Mutating a minibinder against a mycobacterial methyltransferase

The target was an S-adenosyl-L-methionine-dependent methyltransferase from Mycobacteriaceae, or possibly one domain of it: MILAAGMDARAYRLSWPDGTTVYELDQPEVIAAKAAALEGEQALCTRVAVGVDLTGDWTAALRANGFDDRRPTAWLAEGLLQYLDEAAVGTVFERVDALSATGSVLLYDVVGKTLLAAQLLAAVRQSMARNGAPWLFGTDQPAELAERHGWSAVVTDVAVPGNEWGRWFAPAVPMDVPDVPRGYFVEATK

The starting binder had 63 residues: GFMKKLIKSQKKNFFLIFEIILYIAYDYDDDDPPVTFDKLVKLDKKKGDDDNPTFEDVKNFLK

In the starting model, the binder's first helix lay across target strand residues Leu76, Leu107 and Phe185, near the acidic Glu78, Asp109 and Glu187, and reached the target's Trp165, Arg167 and Trp168. Its second helix covered target Met7, Ala37 and Leu38. Every structure and binding outcome here came from computation, not experiment. Each design was built on the best one so far, which I call the baseline.

The first design changed serine 9 to methionine, glutamine 10 to methionine, glutamate 19 to arginine and valine 41 to isoleucine. With these mutations, the complex was predicted to be less stable. In the baseline, binder Ser9 hydrogen-bonded to target Arg10, Gln10 lay against target Glu78, Glu19 formed a salt bridge with target Arg167, and Val41 touched target Met7. The mutant could not be placed reliably, so charge repulsion at position 19 was only one possible cause.

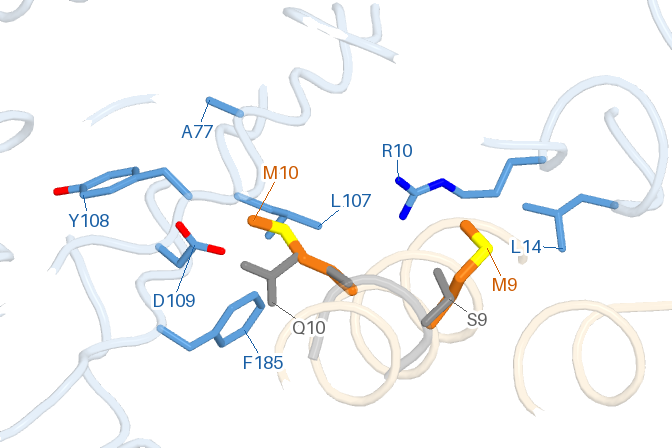
Serine 9 and glutamine 10 to methionine near target Arg10, Leu107 and Phe185, with old side chains gray, new ones orange and target residues blue. Only one of the repeated predictions is pictured each time, with dashes for its possible hydrogen bonds; the text goes by what most predictions agree on, which may be fewer bonds.

The predicted outcome of phenylalanine 2 to tyrosine plus leucine 6 to threonine was a loss of binding. At the start of the first helix, Phe2 had rested on target residues Leu14 through Pro17, and Leu6 on target Trp16, Leu76 and Leu107. No dependable pose emerged afterward. A small, polar threonine may have suited that greasy patch poorly, though the mutations were not tested separately.

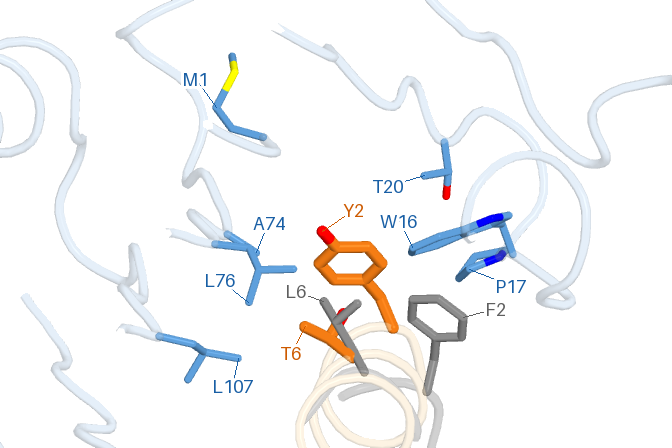
Phenylalanine 2 to tyrosine and leucine 6 to threonine, with target Trp16, Pro17, Leu76 and Leu107.

Isoleucine 20 to methionine with phenylalanine 37 to isoleucine was computed to be roughly affinity-neutral, and the baseline stayed. Binder position 20 lost its contact with target Met7. In the second helix, Phe37 had covered target Gly6, Met7, Val30, Ala33 and Lys34, whereas Ile37 reached only Gly6. Gains elsewhere, such as binder Lys42 against target Ala37, may have compensated.

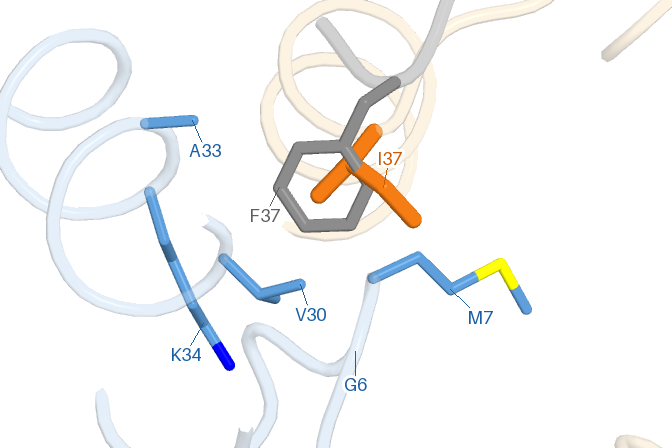
Phenylalanine 37 to isoleucine, with target Gly6, Met7, Val30 and Lys34.

The variant with isoleucine 7 to lysine and lysine 11 to valine was expected to bind about as strongly as the baseline, and was not kept. The salt bridge to target Glu187 moved one helical turn, from binder Lys11 to Lys7, while Val11 retained contact with target Trp165 and Phe185. Apparently either position could supply the positive charge.

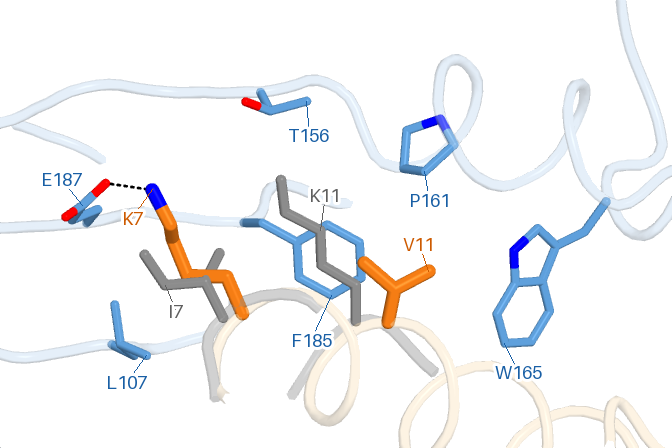
Isoleucine 7 to lysine and lysine 11 to valine, with target Trp165, Phe185 and Glu187.

When the binder acquired leucine 6 to tyrosine alone, the modelled complex became less stable. There was no trustworthy pose to inspect, but leucine had fitted against target Trp16, Leu76 and Leu107. Tyrosine is bulkier and the earlier threonine smaller, and both carry a hydroxyl, suggesting that this patch preferred a medium-sized, fully nonpolar side chain.

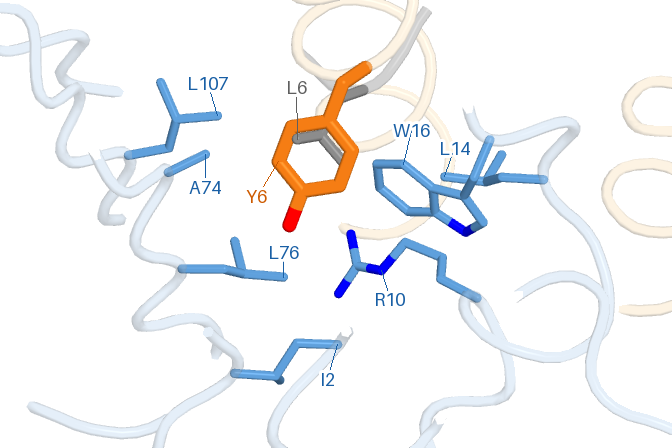
Leucine 6 to tyrosine, with target Trp16, Leu76 and Leu107.

For isoleucine 17 to valine with lysine 45 to glutamine, the predicted outcome was essentially no change, so the starting sequence remained the baseline. The shorter Val17 still reached target Met7. Binder Gln45 replaced a salt bridge to target Glu41 with a hydrogen bond and stayed against target Ala9 and Leu38, so a positive charge seemed dispensable there.

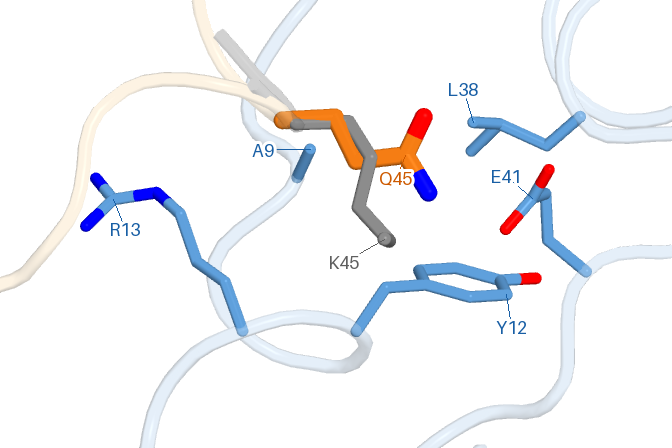
Lysine 45 to glutamine, with target Ala9, Leu38 and Glu41.

Glutamine 10 to histidine was computed to be affinity-enhancing and became the baseline. Glutamine had rested against target Leu76, Glu78 and Phe185. Histidine hydrogen-bonded to Glu78 and lay against target Leu107, Tyr108 and Asp109. Its ring offers both a flat surface and a hydrogen-bond donor, which plausibly suited this partly acidic, partly nonpolar spot. Since nothing else was mutated, the gain belonged to His10.

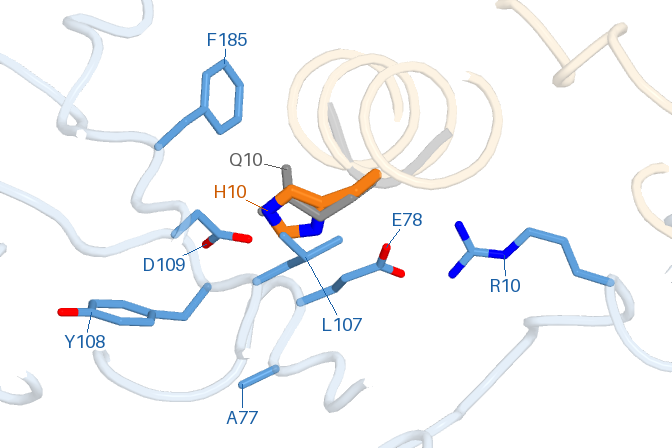
Glutamine 10 to histidine, with target Glu78, Leu107, Tyr108 and Asp109.

The variant combining isoleucine 21 to glutamine and lysine 47 to methionine was predicted to bind more strongly, and both were carried forward. Binder Gln21 kept isoleucine's contact with target Val124, touched target Met128 and hydrogen-bonded to target Tyr83. Binder Lys47 had sat against target Arg13, while Met47 made no lasting contact. The new hydrogen bond, relief of charge repulsion, or both could have helped.

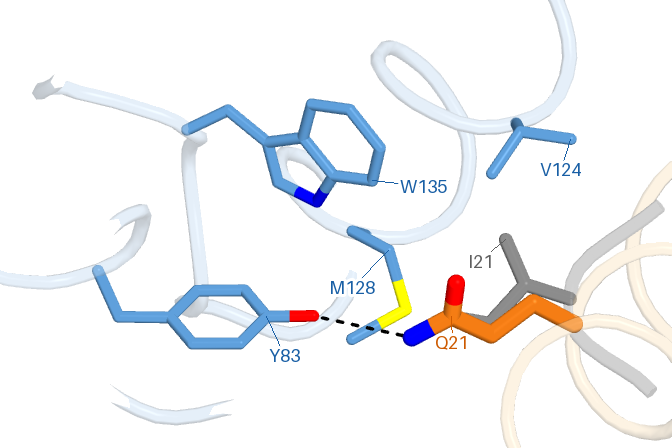
Isoleucine 21 to glutamine, with target Tyr83, Val124 and Met128.

With isoleucine 17 to arginine and lysine 45 to leucine, the complex was modelled as more stable, giving a new baseline. Position 17, previously near target Met7, now reached target Glu78 and formed a salt bridge with target Asp109. Binder Leu45 gave up the bridge to target Glu41 but added contact with target Tyr12. Both changes made chemical sense, a cation beside acids and a hydrocarbon beside a ring, but their shares were unresolved.

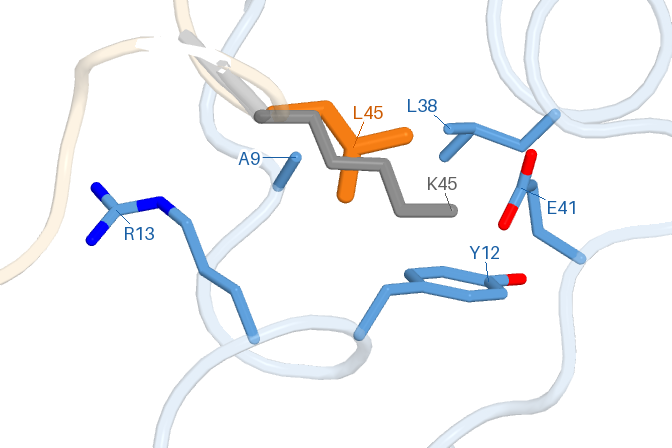
Lysine 45 to leucine, with target Ala9, Tyr12 and Glu41.

The computed effect of lysine 5 to arginine with asparagine 52 to leucine was negligible, and the baseline stood. Binder Lys5 had only grazed the target, while Arg5 hydrogen-bonded to the backbone of target Ser15. In the binder's loop, Leu52 kept asparagine's contact with target Trp165 and added packing and a backbone hydrogen bond to target Arg167. The added contacts did not explain the flat result.

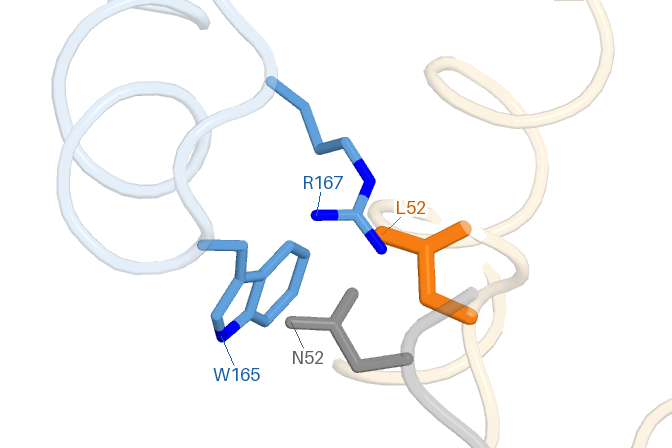
Asparagine 52 to leucine, with target Trp165 and Arg167.

Lysine 12 to glutamate with aspartate 38 to glutamate came out about neutral for predicted affinity and was set aside. Binder position 12 still leaned on target Trp165, and position 38 on target Ala37. Neither had formed a salt bridge, which may be why a charge reversal and a longer acid were tolerated.

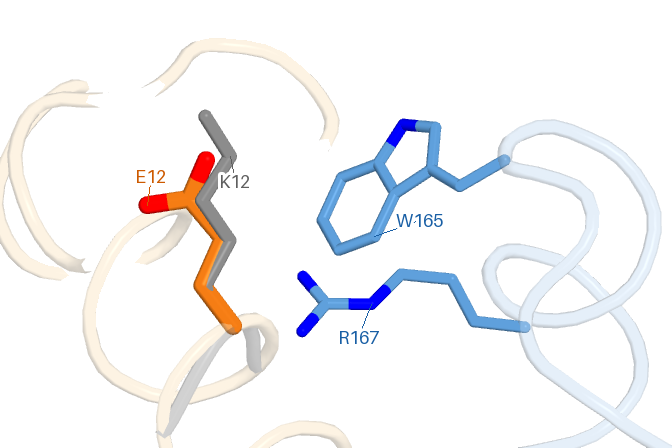
Lysine 12 to glutamate, with target Trp165 and Arg167.

A variant carrying histidine 10 to methionine, lysine 12 to leucine, glutamate 19 to tyrosine and aspartate 38 to glutamate was expected to bind about as well as the baseline, which stayed. Binder Met10 preserved histidine's packing without its hydrogen bonds, and Tyr19 lay against target Arg167 without the salt bridge. Binder positions 12 and 38 kept their partners. A new bridge from binder Arg17 to target Glu78 may have offset the losses.

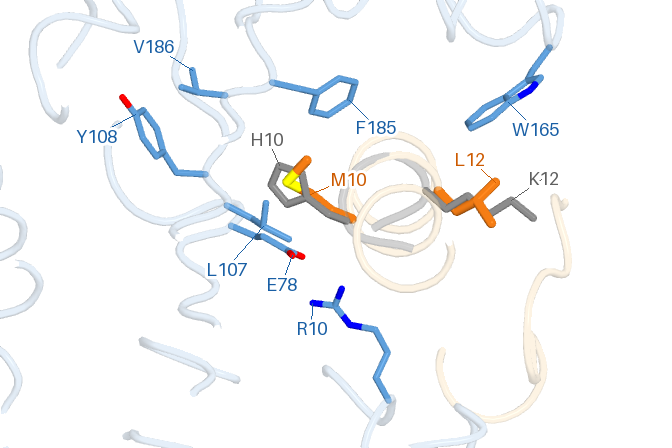
Histidine 10 to methionine and lysine 12 to leucine, with target Glu78, Tyr108, Trp165 and Phe185.

Given histidine 10 to arginine, glutamate 19 to alanine, aspartate 38 to lysine and asparagine 52 to leucine, the complex was predicted to be far less stable. Binder Arg10 retained histidine's packing and formed a salt bridge with target Glu78, while Ala19 lost the bridge to target Arg167. Binder Lys38 still touched target Ala37, and Leu52 engaged target Arg167. Those contacts did not account for so large a drop.

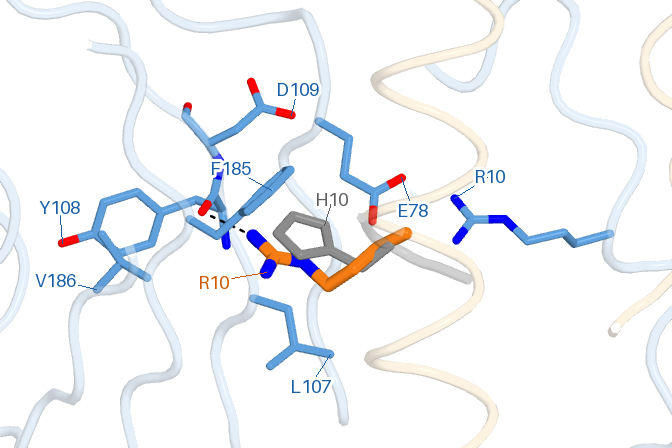
Histidine 10 to arginine, with target Glu78, Tyr108, Asp109 and Phe185.

The predicted outcome of phenylalanine 18 to methionine, glutamate 19 to alanine, tyrosine 28 to lysine and asparagine 52 to leucine was an improvement, and all four entered the baseline. Binder Met18 kept target Trp168 but released Leu121 and Phe169, Ala19 lost its salt bridge, and loop position 28 had no settled contact before or after. Binder Leu52 added contacts with target Arg167, and binder Asp49 hydrogen-bonded to target Ser15. No single cause stood out. Because Ala19 and Leu52 were also in the preceding design, its drop more likely involved binder Arg10 or Lys38.

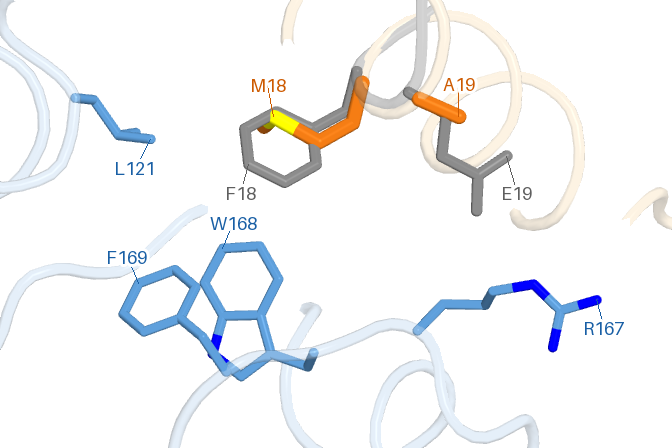
Phenylalanine 18 to methionine and glutamate 19 to alanine, with target Leu121, Arg167, Trp168 and Phe169.

Histidine 10 to glutamine, lysine 12 to leucine, lysine 28 to tyrosine and leucine 52 to asparagine were together computed to be affinity-reducing. Binder Gln10 lost the hydrogen bond to target Glu78, and Asn52 hydrogen-bonded to target Arg167 but no longer rested on Trp165. Contacts at binder positions 12 and 28 were unchanged. The loss fitted the earlier advantage of histidine over glutamine, though the other mutations could have contributed.

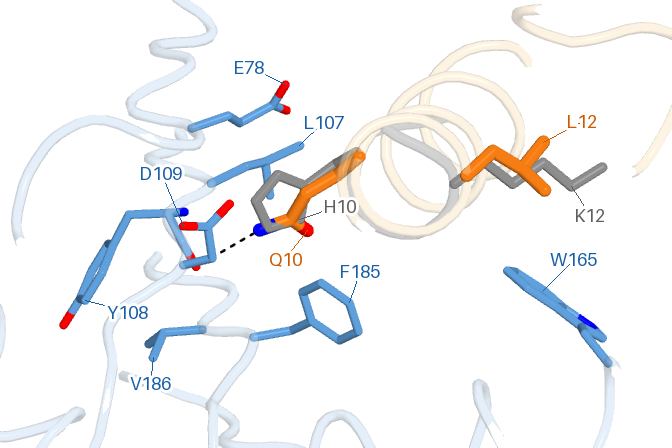
Histidine 10 to glutamine and lysine 12 to leucine, with target Glu78, Tyr108 and Trp165.

The variant with lysine 8 to tyrosine, methionine 18 to tyrosine, phenylalanine 37 to serine and valine 41 to phenylalanine was predicted to bind less strongly. Binder Tyr8 stayed on target Trp165, and Tyr18 regained target Leu121. Binder Ser37 held only target Met7, while Phe41 spread onto target Ala9, Tyr12 and Glu41. Binder Leu16 and Ile20 both left target Met7, so redistributing bulk on the second helix may have disturbed the fit.

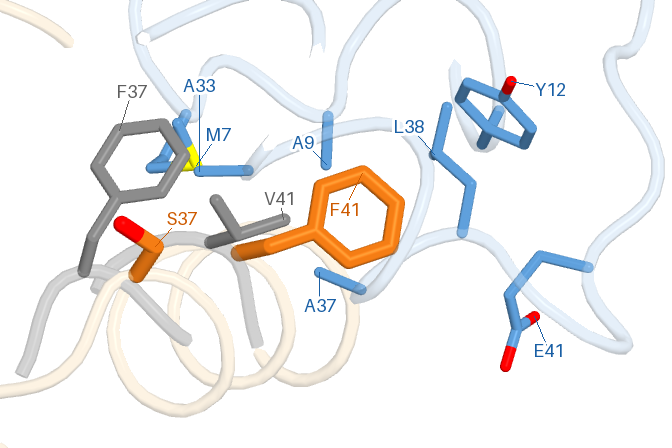
Phenylalanine 37 to serine and valine 41 to phenylalanine, with target Met7, Tyr12, Ala37 and Leu38.

Once the binder took on phenylalanine 2 to asparagine and proline 53 to tyrosine, the modelled complex was less stable. Phe2 had covered target Ser15, Trp16 and Pro17, but asparagine touched only Pro17. Binder Tyr53 kept the backbone hydrogen bond to target Arg167 and also leaned on that residue, while nearby loop contacts shifted. Lost aromatic packing or a loop loosened by removing proline could have been responsible.

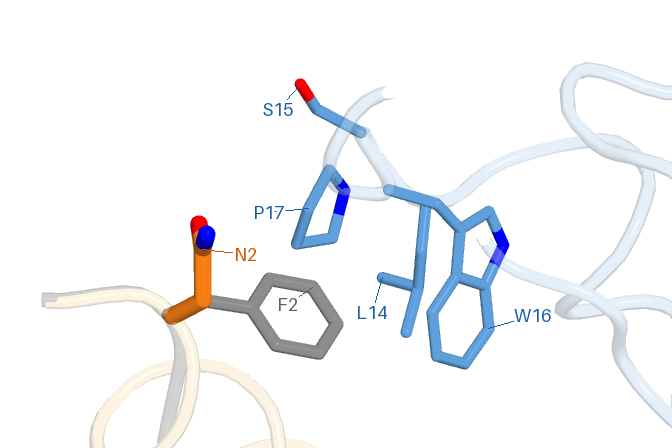
Phenylalanine 2 to asparagine, with target Ser15, Trp16 and Pro17.

The best design overall was the one that introduced Met18, Ala19, Lys28 and Leu52 on top of His10, Arg17, Gln21, Leu45 and Met47. It had a confidently modelled interface and was predicted to bind far better than the start: GFMKKLIKSHKKNFFLRMAIQLYIAYDKDDDDPPVTFDKLVKLDLKMGDDDLPTFEDVKNFLK

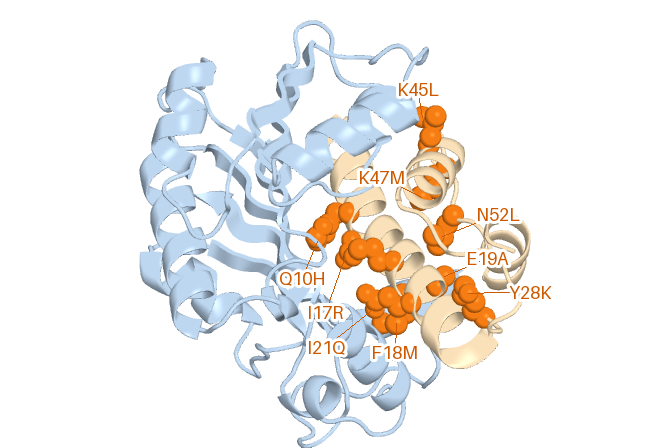
The whole final complex, with the target pale blue, the binder pale orange and side chains that differ from the start as orange spheres.

Taken together, the predictions favored a first helix that combined nonpolar packing with well-placed polar groups. The clearest preference was histidine at binder position 10, hydrogen-bonded to target Glu78, although methionine was tolerated in one combination. Arginine at 17 facing target Asp109 and glutamine at 21 facing target Tyr83 each arrived in a favorable pair. A lysine at either 7 or 11 served target Glu187.

For packing, the favored binder kept an aromatic ring at 2 and leucine at 6 around target Trp16, plus Phe14 and Phe15, which were never varied, against target Val158 and Phe185. Nonpolar residues at binder positions 37, 41 and 45 covered the area around target Met7 and Ala9, and Leu52 rested on target Trp165 and Arg167. Binder position 12 was permissive, and the salt bridge from 19 was expendable.

The predictions argued directly against tyrosine at binder position 6. With less certainty, since these came in combinations, they also disfavored threonine at 6, asparagine at 2, arginine at 10 alongside lysine at 38, and serine at 37 alongside phenylalanine at 41.